The starting design, a 91-residue minibinder, lay with its third and fourth helices and the intervening loop against a helical face of a bacterial PCRF domain-containing protein. All structures and binding effects described here were computed, not measured in a laboratory.

Target: MNALDFCKGMEIELTAWKAKLYDVMRKIERLSTGEKGKMLMNIQDLNIALTEMEDKIESLKTECPSDWSPQKKKIDDAHVDMRSKYEETMAYIGKASPVSIPG

Starting design: SLGREAKSLIEEAQDYADAGDEKGFKNTLNDIENTINEIEEAGEASADLISRLRRLLSAIRLVEVKDEKHRPYIIRFLEFLKGSVERKLLN

On binder helix 3, Arg52 formed salt bridges with target Glu54 and Asp55, while Arg55 paired with target Glu54 and hydrogen-bonded to Asn47. Binder Leu62 rested on target Met25 and Glu29, and Glu64 in the loop paired with target Lys36. Along helix 4, His70, Tyr73, Phe77 and Phe80 covered the target from Gly37 to Thr51. Each mutant was built on, and compared with, the best design so far, termed the incumbent. Mutations always refer to the binder.

The combination of Arg52 to Pro, Arg55 to Glu, Val63 to Ile and Phe77 to Met seemed to hurt predicted binding severely. No reliable pose emerged. Both arginines that had paired with target Glu54 were gone, and proline tends to disrupt helices, although no single cause could be isolated.

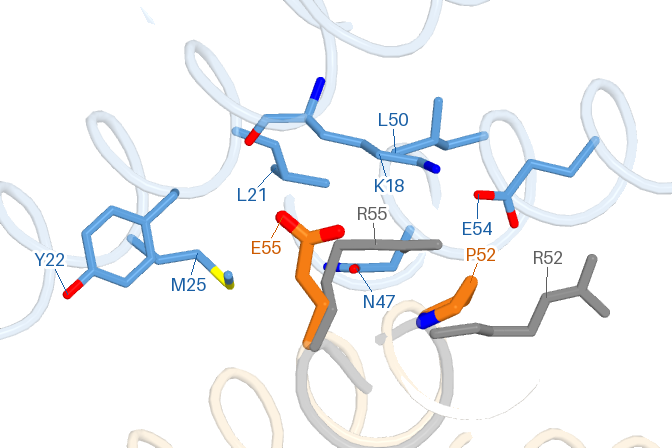
Arg55 to Glu and Arg52 to Pro overlaid on the earlier pose near target Asn47, Leu50 and Glu54, with old side chains gray, new ones orange and target residues blue. Here and below, any dashes link polar atoms that lie close in one sampled model; the text goes by what most predictions agree on, which may be fewer bonds.

With Arg4 to Glu and Asn27 to Asp, predicted recognition of the target was essentially intact. These positions, on helices 1 and 2, made no lasting target contact before or after, which probably explained the tolerance of added negative charge. The starting design remained the incumbent.

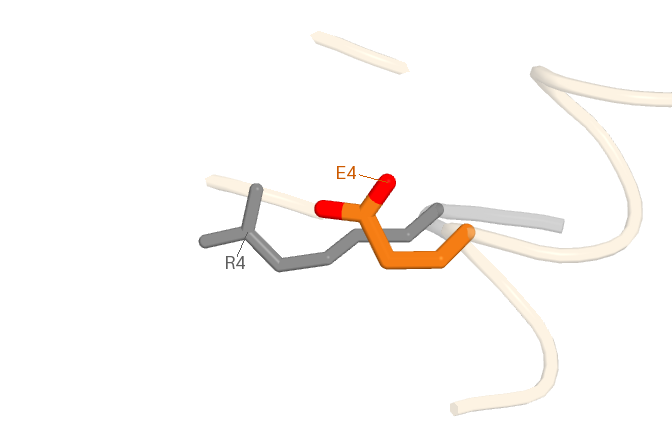
Arg4 to Glu, with no target residue near enough to draw.

The modelled affinity of a mutant carrying Leu56 to Ile, Leu62 to Met, Tyr73 to Phe and Lys88 to His came out behind. Met62 additionally reached target Ile28, but Ile56 gave up packing against target Asn47, and Phe73 lacked the backbone hydrogen bond to target Gln44. His88, on helix 4, lost the lysine's salt bridges to target Asp55 and Glu58. Together, the losses may have outweighed the gain.

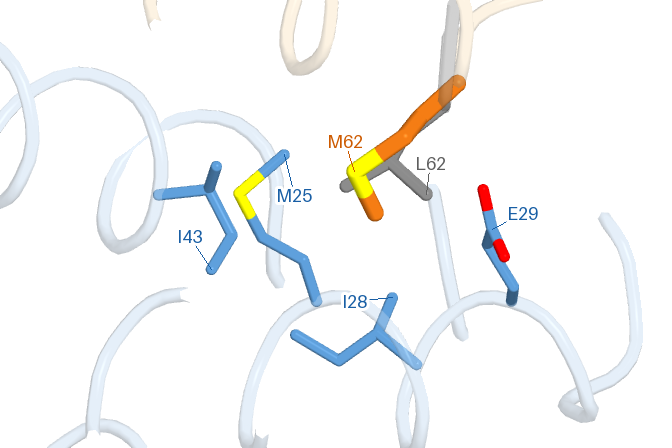
Leu62 to Met beside target Met25, Ile28, Glu29 and Ile43.

Modelling placed Arg55 to Leu with Leu62 to Lys far below the incumbent. The complex could not be positioned with confidence. Leucine could not reproduce the arginine's polar bonds, and lysine brought a charge to a position that had lain against the nonpolar target Met25; either might have contributed.

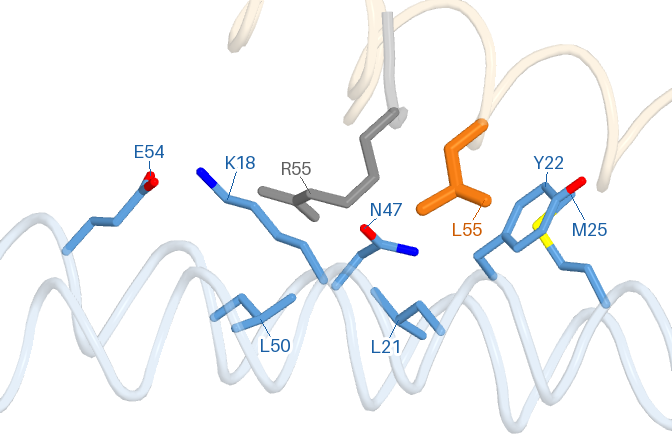
Arg55 to Leu near target Leu21, Asn47, Leu50 and Glu54.

For predicted binding, Arg55 to Ala with Glu64 to Asp was strongly detrimental. The binding geometry was left uncertain. Alanine removed the side chain that had reached target Asn47, Leu50 and Glu54, while aspartate kept the loop's charge but offered less reach toward target Lys36.

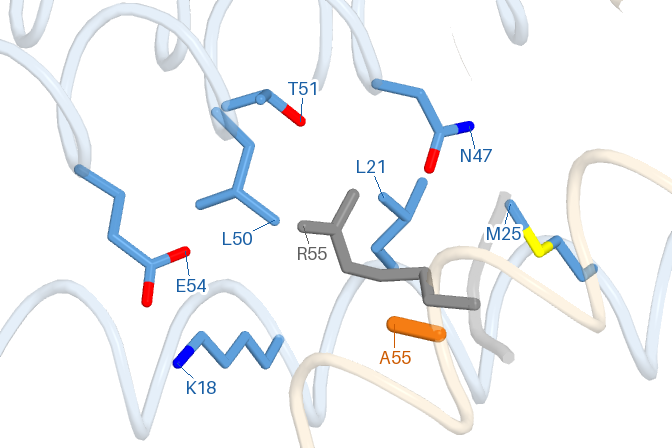
Arg55 to Ala near target Asn47, Leu50, Thr51 and Glu54.

For Leu62 to Val, Glu64 to Asp, Arg76 to Tyr and Phe80 to Leu together, the computed outcome was sharply negative. No dependable pose was found. Arg76, on helix 4, had only grazed the target, whereas the other mutations shortened side chains that had engaged it, plausibly loosening the fit at both ends of the site.

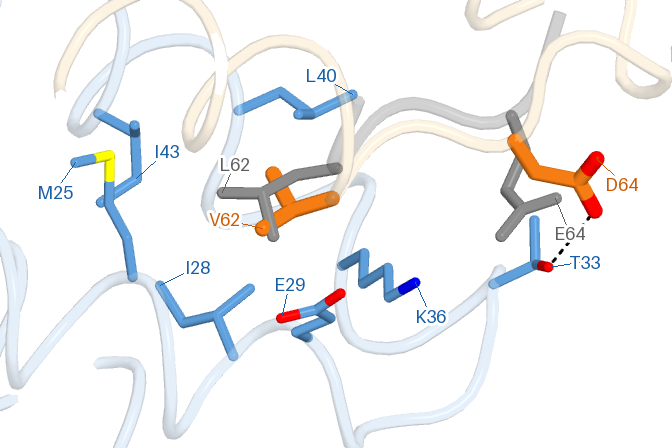
Leu62 to Val and Glu64 to Asp near target Met25, Glu29, Thr33 and Lys36.

Combining Leu56 to Ala, Leu62 to Val, Phe77 to Met and Arg87 to Gln appeared to harm modelled binding greatly. Ala56 scarcely reached target Asn47, Val62 lost target Glu29, Met77 lost target Ile48, and Gln87 gave up a marginal contact with target Asp55. Hydrogen bonds from binder Arg55 and Tyr73 also disappeared, suggesting that the smaller side chains supported the interface less well.

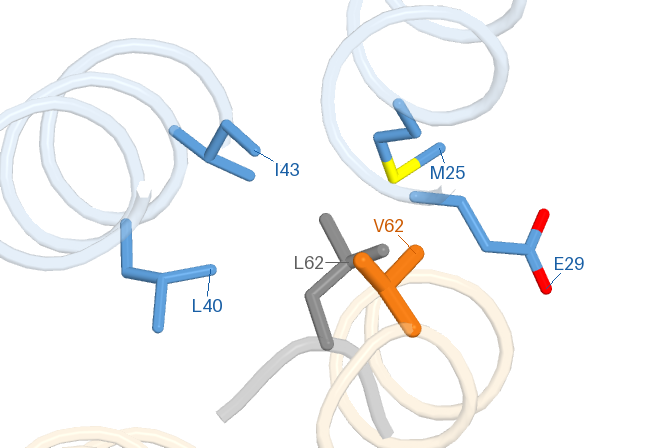
Leu62 to Val beside target Met25, Glu29, Leu40 and Ile43.

In the mutant with Tyr73 to Met and Phe80 to Tyr, predicted recognition was poorer. Met73 still lay against target Leu40 and Met41, though without the hydrogen bond to Gln44, and Tyr80 still covered target Ile48 and Thr51. So small a change in contacts did not clearly explain the decline.

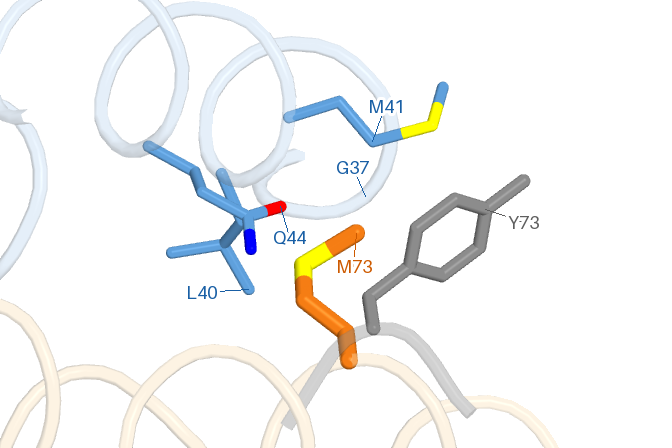
Tyr73 to Met beside target Gly37, Leu40, Met41 and Gln44.

With Arg52 to Lys and Arg55 to Ile, the expected affinity fell short of the incumbent's. Lys52 kept the salt bridge to target Glu54 but not that to Asp55. Ile55 settled against target Lys18, Leu21 and Tyr22, and this nonpolar packing apparently did not make up for the polar bonds lost across the two positions.

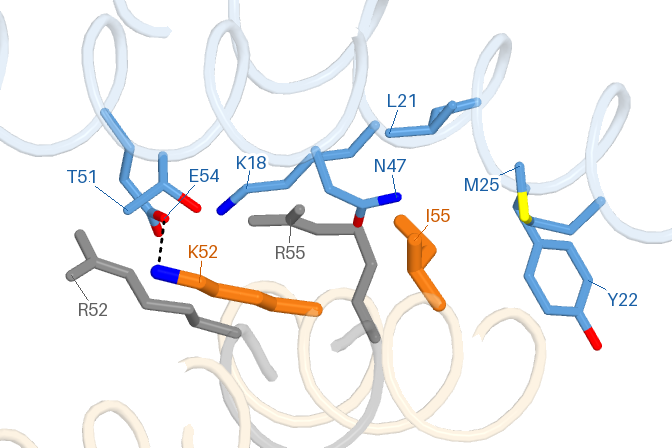
Arg55 to Ile and Arg52 to Lys near target Lys18, Leu21, Tyr22 and Glu54.

Calculation put the combination of Arg55 to Ser, Leu56 to Glu, Tyr73 to Arg and Phe80 to Met far beneath the incumbent. It yielded no trustworthy pose. Besides removing the arginine's bonds, it placed charges at two packing positions, one facing the hydrophobic target Leu40 and Met41. Individual effects could not be separated.

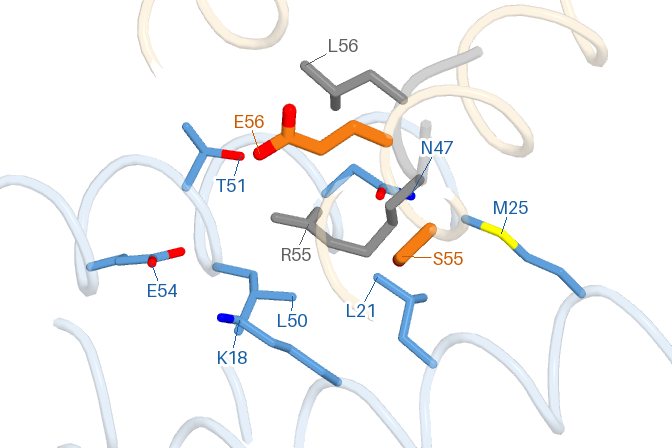
Arg55 to Ser and Leu56 to Glu near target Asn47, Leu50, Thr51 and Glu54.

As far as predicted binding went, Glu64 to His with His70 to Ser was roughly neutral. His64 lost the salt bridge to target Lys36, and Ser70 only brushed target Gly37 and Leu40, suggesting that these contacts contributed little here. The mutations were not retained.

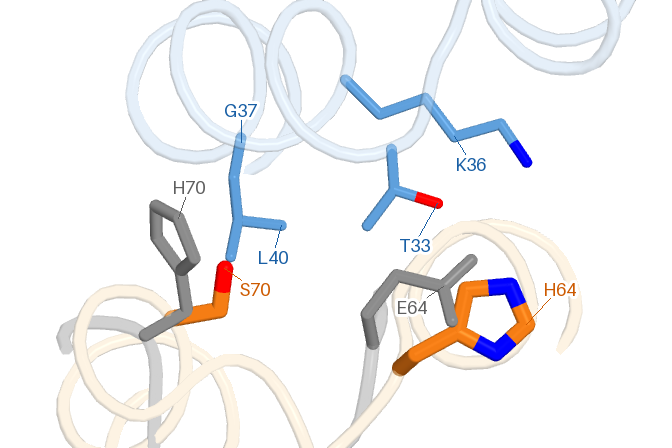
Glu64 to His and His70 to Ser beside target Thr33, Lys36, Gly37 and Leu40.

The computed effect of Arg55 to Phe with Tyr73 to Leu was heavily negative. Phe55 lay against target Leu21, Met25 and Ile43 but made none of the arginine's polar bonds, and binder Arg52 lost its salt bridge to target Asp55. Leu73 retained only the packing against target Leu40 and Met41. Hydrophobic contact again seemed an inadequate substitute at position 55.

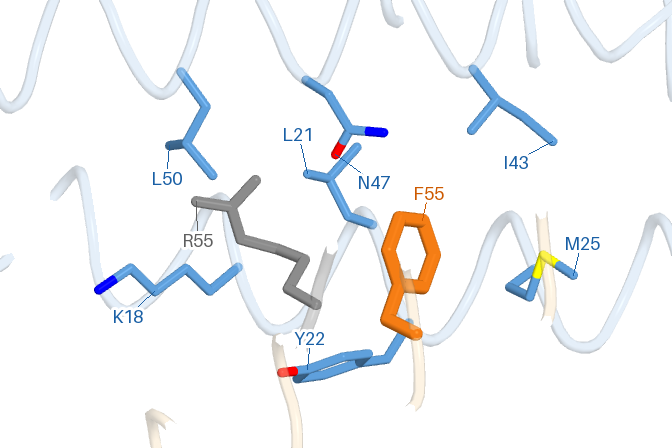
Arg55 to Phe beside target Leu21, Met25, Ile43 and Leu50.

Arg52 to Lys with Phe80 to Gln seemed to weaken predicted binding. Lys52 now paired with target Asp55 alone, and the polar Gln80 touched target Thr51 but no longer Ile48. Binder Arg55 and Leu56 also lost their contacts with target Asn47, which new contacts from binder Ala59 apparently did not offset.

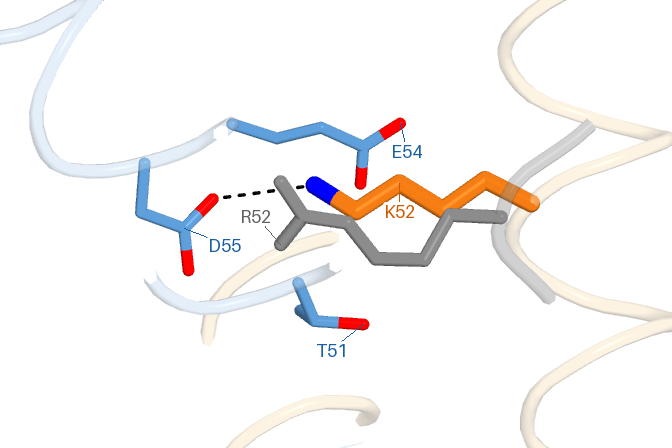
Arg52 to Lys beside target Thr51, Glu54 and Asp55.

In the mutant with Asp48 to Thr and Phe80 to Met, modelled recognition was better, and it became the incumbent. Thr48, on helix 3, only skimmed target Glu54, but removing a negative charge near that residue may have helped. The flexible, nonpolar Met80 lay against target Asn47 and Ile48 instead of Ile48 and Thr51. Binder Arg55 gained packing against target Leu21, Leu62 a backbone hydrogen bond to target Lys36, and Arg76 packing against target Gln44. Neither mutation could be credited alone.

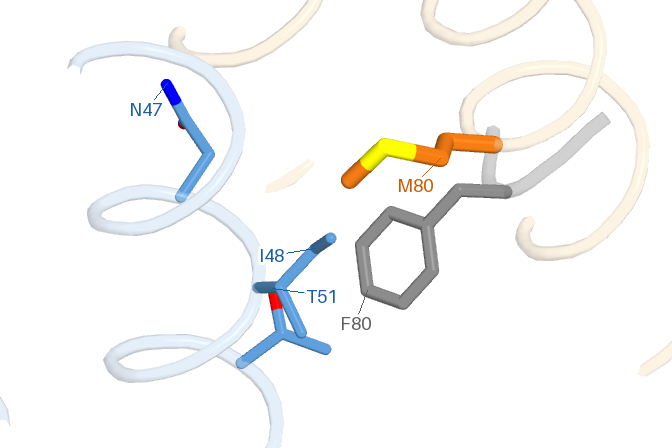
Phe80 to Met beside target Asn47, Ile48 and Thr51.

Set against this new incumbent, the predicted affinity with Arg55 to Glu and Met80 to Arg came out far behind. Arg55 had bonded to target Tyr22, Asn47, Thr51 and Glu54, whereas Glu55 merely rested against target Lys18 and Tyr22. Arg80 hydrogen-bonded to target Asn47 and still touched Ile48, but this apparently offered little compensation.

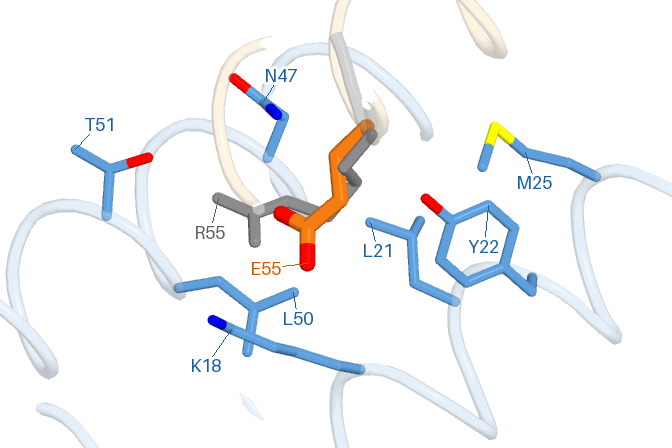
Arg55 to Glu near target Lys18, Tyr22, Asn47 and Thr51.

Modelling ranked Arg55 to Ser, Leu56 to Ile, Leu62 to Lys and Tyr73 to Phe, taken together, far below the incumbent. The binder's placement was unresolved. Serine was probably too short to span the arginine's partners, and Lys62 again brought charge to the position facing target Met25.

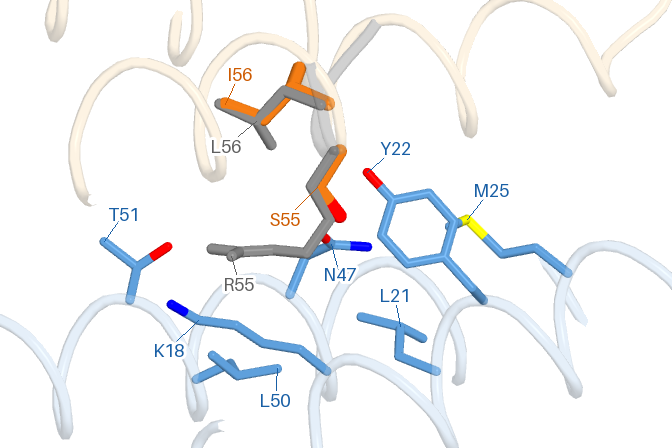
Arg55 to Ser and Leu56 to Ile overlaid on the earlier pose near target Leu21, Tyr22, Asn47 and Leu50.

For expected binding, the set Arg55 to Gln, Glu64 to Leu, Phe77 to Leu and Lys88 to Ala was detrimental. Gln55 kept a hydrogen bond to target Asn47 but could not form the salt bridge to Glu54. Leu64 traded target Thr33 and Lys36 for Leu40, Leu77 traded target Ile43 and Asn47 for Ile48, and Ala88 made no persistent contact. The pose also shifted, further obscuring individual contributions.

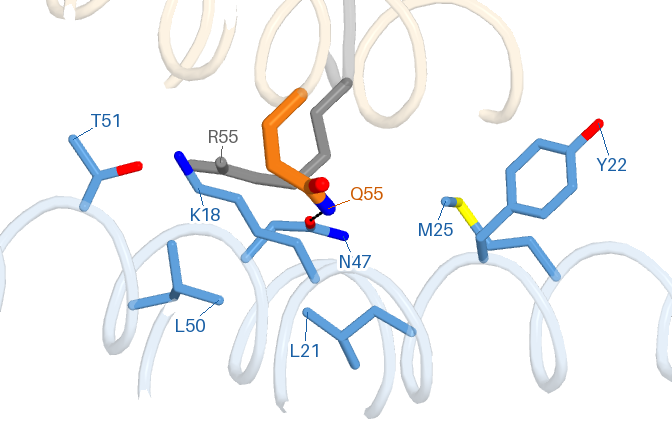
Arg55 to Gln near target Lys18, Asn47, Leu50 and Thr51.

Computed against the incumbent, Arg54 to Tyr with Asp67 to Gly was strongly negative for binding. Arg54, on helix 3, had grazed target Tyr22, and Asp67, in the loop, had rested on target Thr33; neither replacement kept a stable contact. Binder Arg55 also lost its hold on target Tyr22. Glycine may have loosened the loop, though the contacts only partly explained so large a decline.

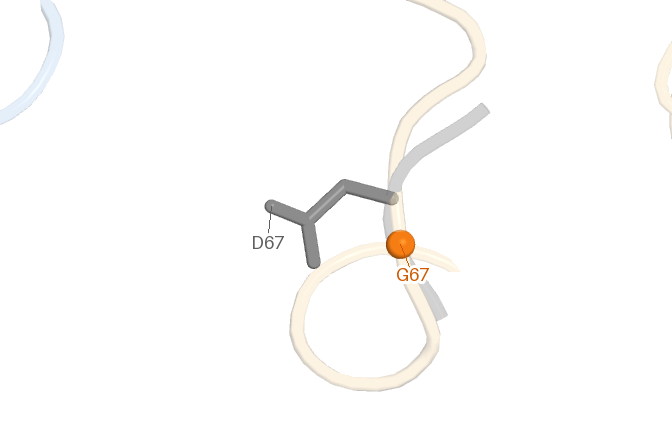
Asp67 to Gly, with the old binder overlaid on the new pose and no target residue near enough to draw.

Arg52 to Gln, Lys66 to Ser, Asp67 to Glu and Tyr73 to Phe together seemed to help predicted binding, and the mutant became the incumbent. Gln52 replaced the salt bridges to target Glu54 and Asp55 with hydrogen bonds to both. Ser66, in the loop, remained clear of the target, and Glu67 maintained contact with target Thr33. Phe73 still covered target Leu40 and Met41, so the tyrosine's hydrogen bond to target Gln44 appeared dispensable. Binder Arg55 lost its hydrogen bond to target Asn47 but no longer lay close to the like-charged target Lys18. That relief may have helped, although the contacts did not single out a cause.

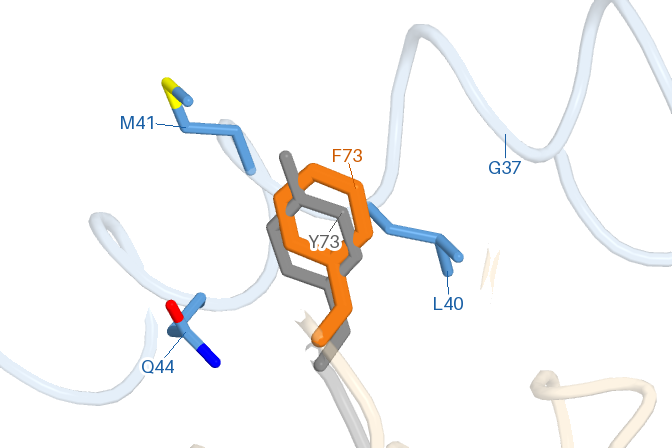
Tyr73 to Phe beside target Gly37, Leu40, Met41 and Gln44.

This mutant was the best design overall, with a confidently modelled interface and predicted binding far better than at the start. It carried Asp48 to Thr, Arg52 to Gln, Lys66 to Ser, Asp67 to Glu, Tyr73 to Phe and Phe80 to Met.

Final design: SLGREAKSLIEEAQDYADAGDEKGFKNTLNDIENTINEIEEAGEASATLISQLRRLLSAIRLVEVSEEKHRPFIIRFLEMLKGSVERKLLN

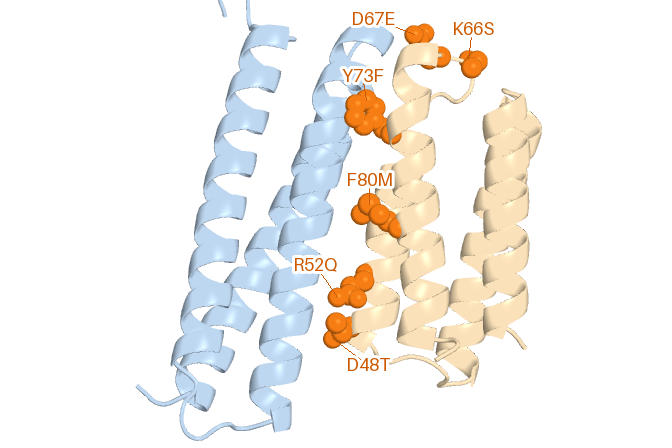
The final complex, with the target pale blue, the binder pale orange and side chains differing from the start as orange spheres.

Overall, the predictions favored arginine at binder position 55, long enough to pack against target Leu21, Tyr22 and Leu50 while bonding to Thr51 and Glu54. Every mutant lacking it fared worse, although each carried other mutations. At binder position 52, they favored a polar side chain engaging both target Glu54 and Asp55, and neutral glutamine sufficed.

The preferred packing came from binder Leu62 against target Met25 and Ile43, an aromatic residue at 73 against target Leu40 and Met41, Phe77 against target Gln44, and Met80 against target Ile48. Binder Leu56 and Lys88 were also conserved in the better designs, and an acidic residue at 67 stayed against target Thr33, whereas positions 4, 27, 64 and 70 tolerated some change. Subject to the same caveat about combined mutations, the predictions argued against shortening or charging the packing side chains, against proline at binder position 52 or glycine at 67, and against exchanging the polar bonds of binder Arg55 for hydrophobic contact alone.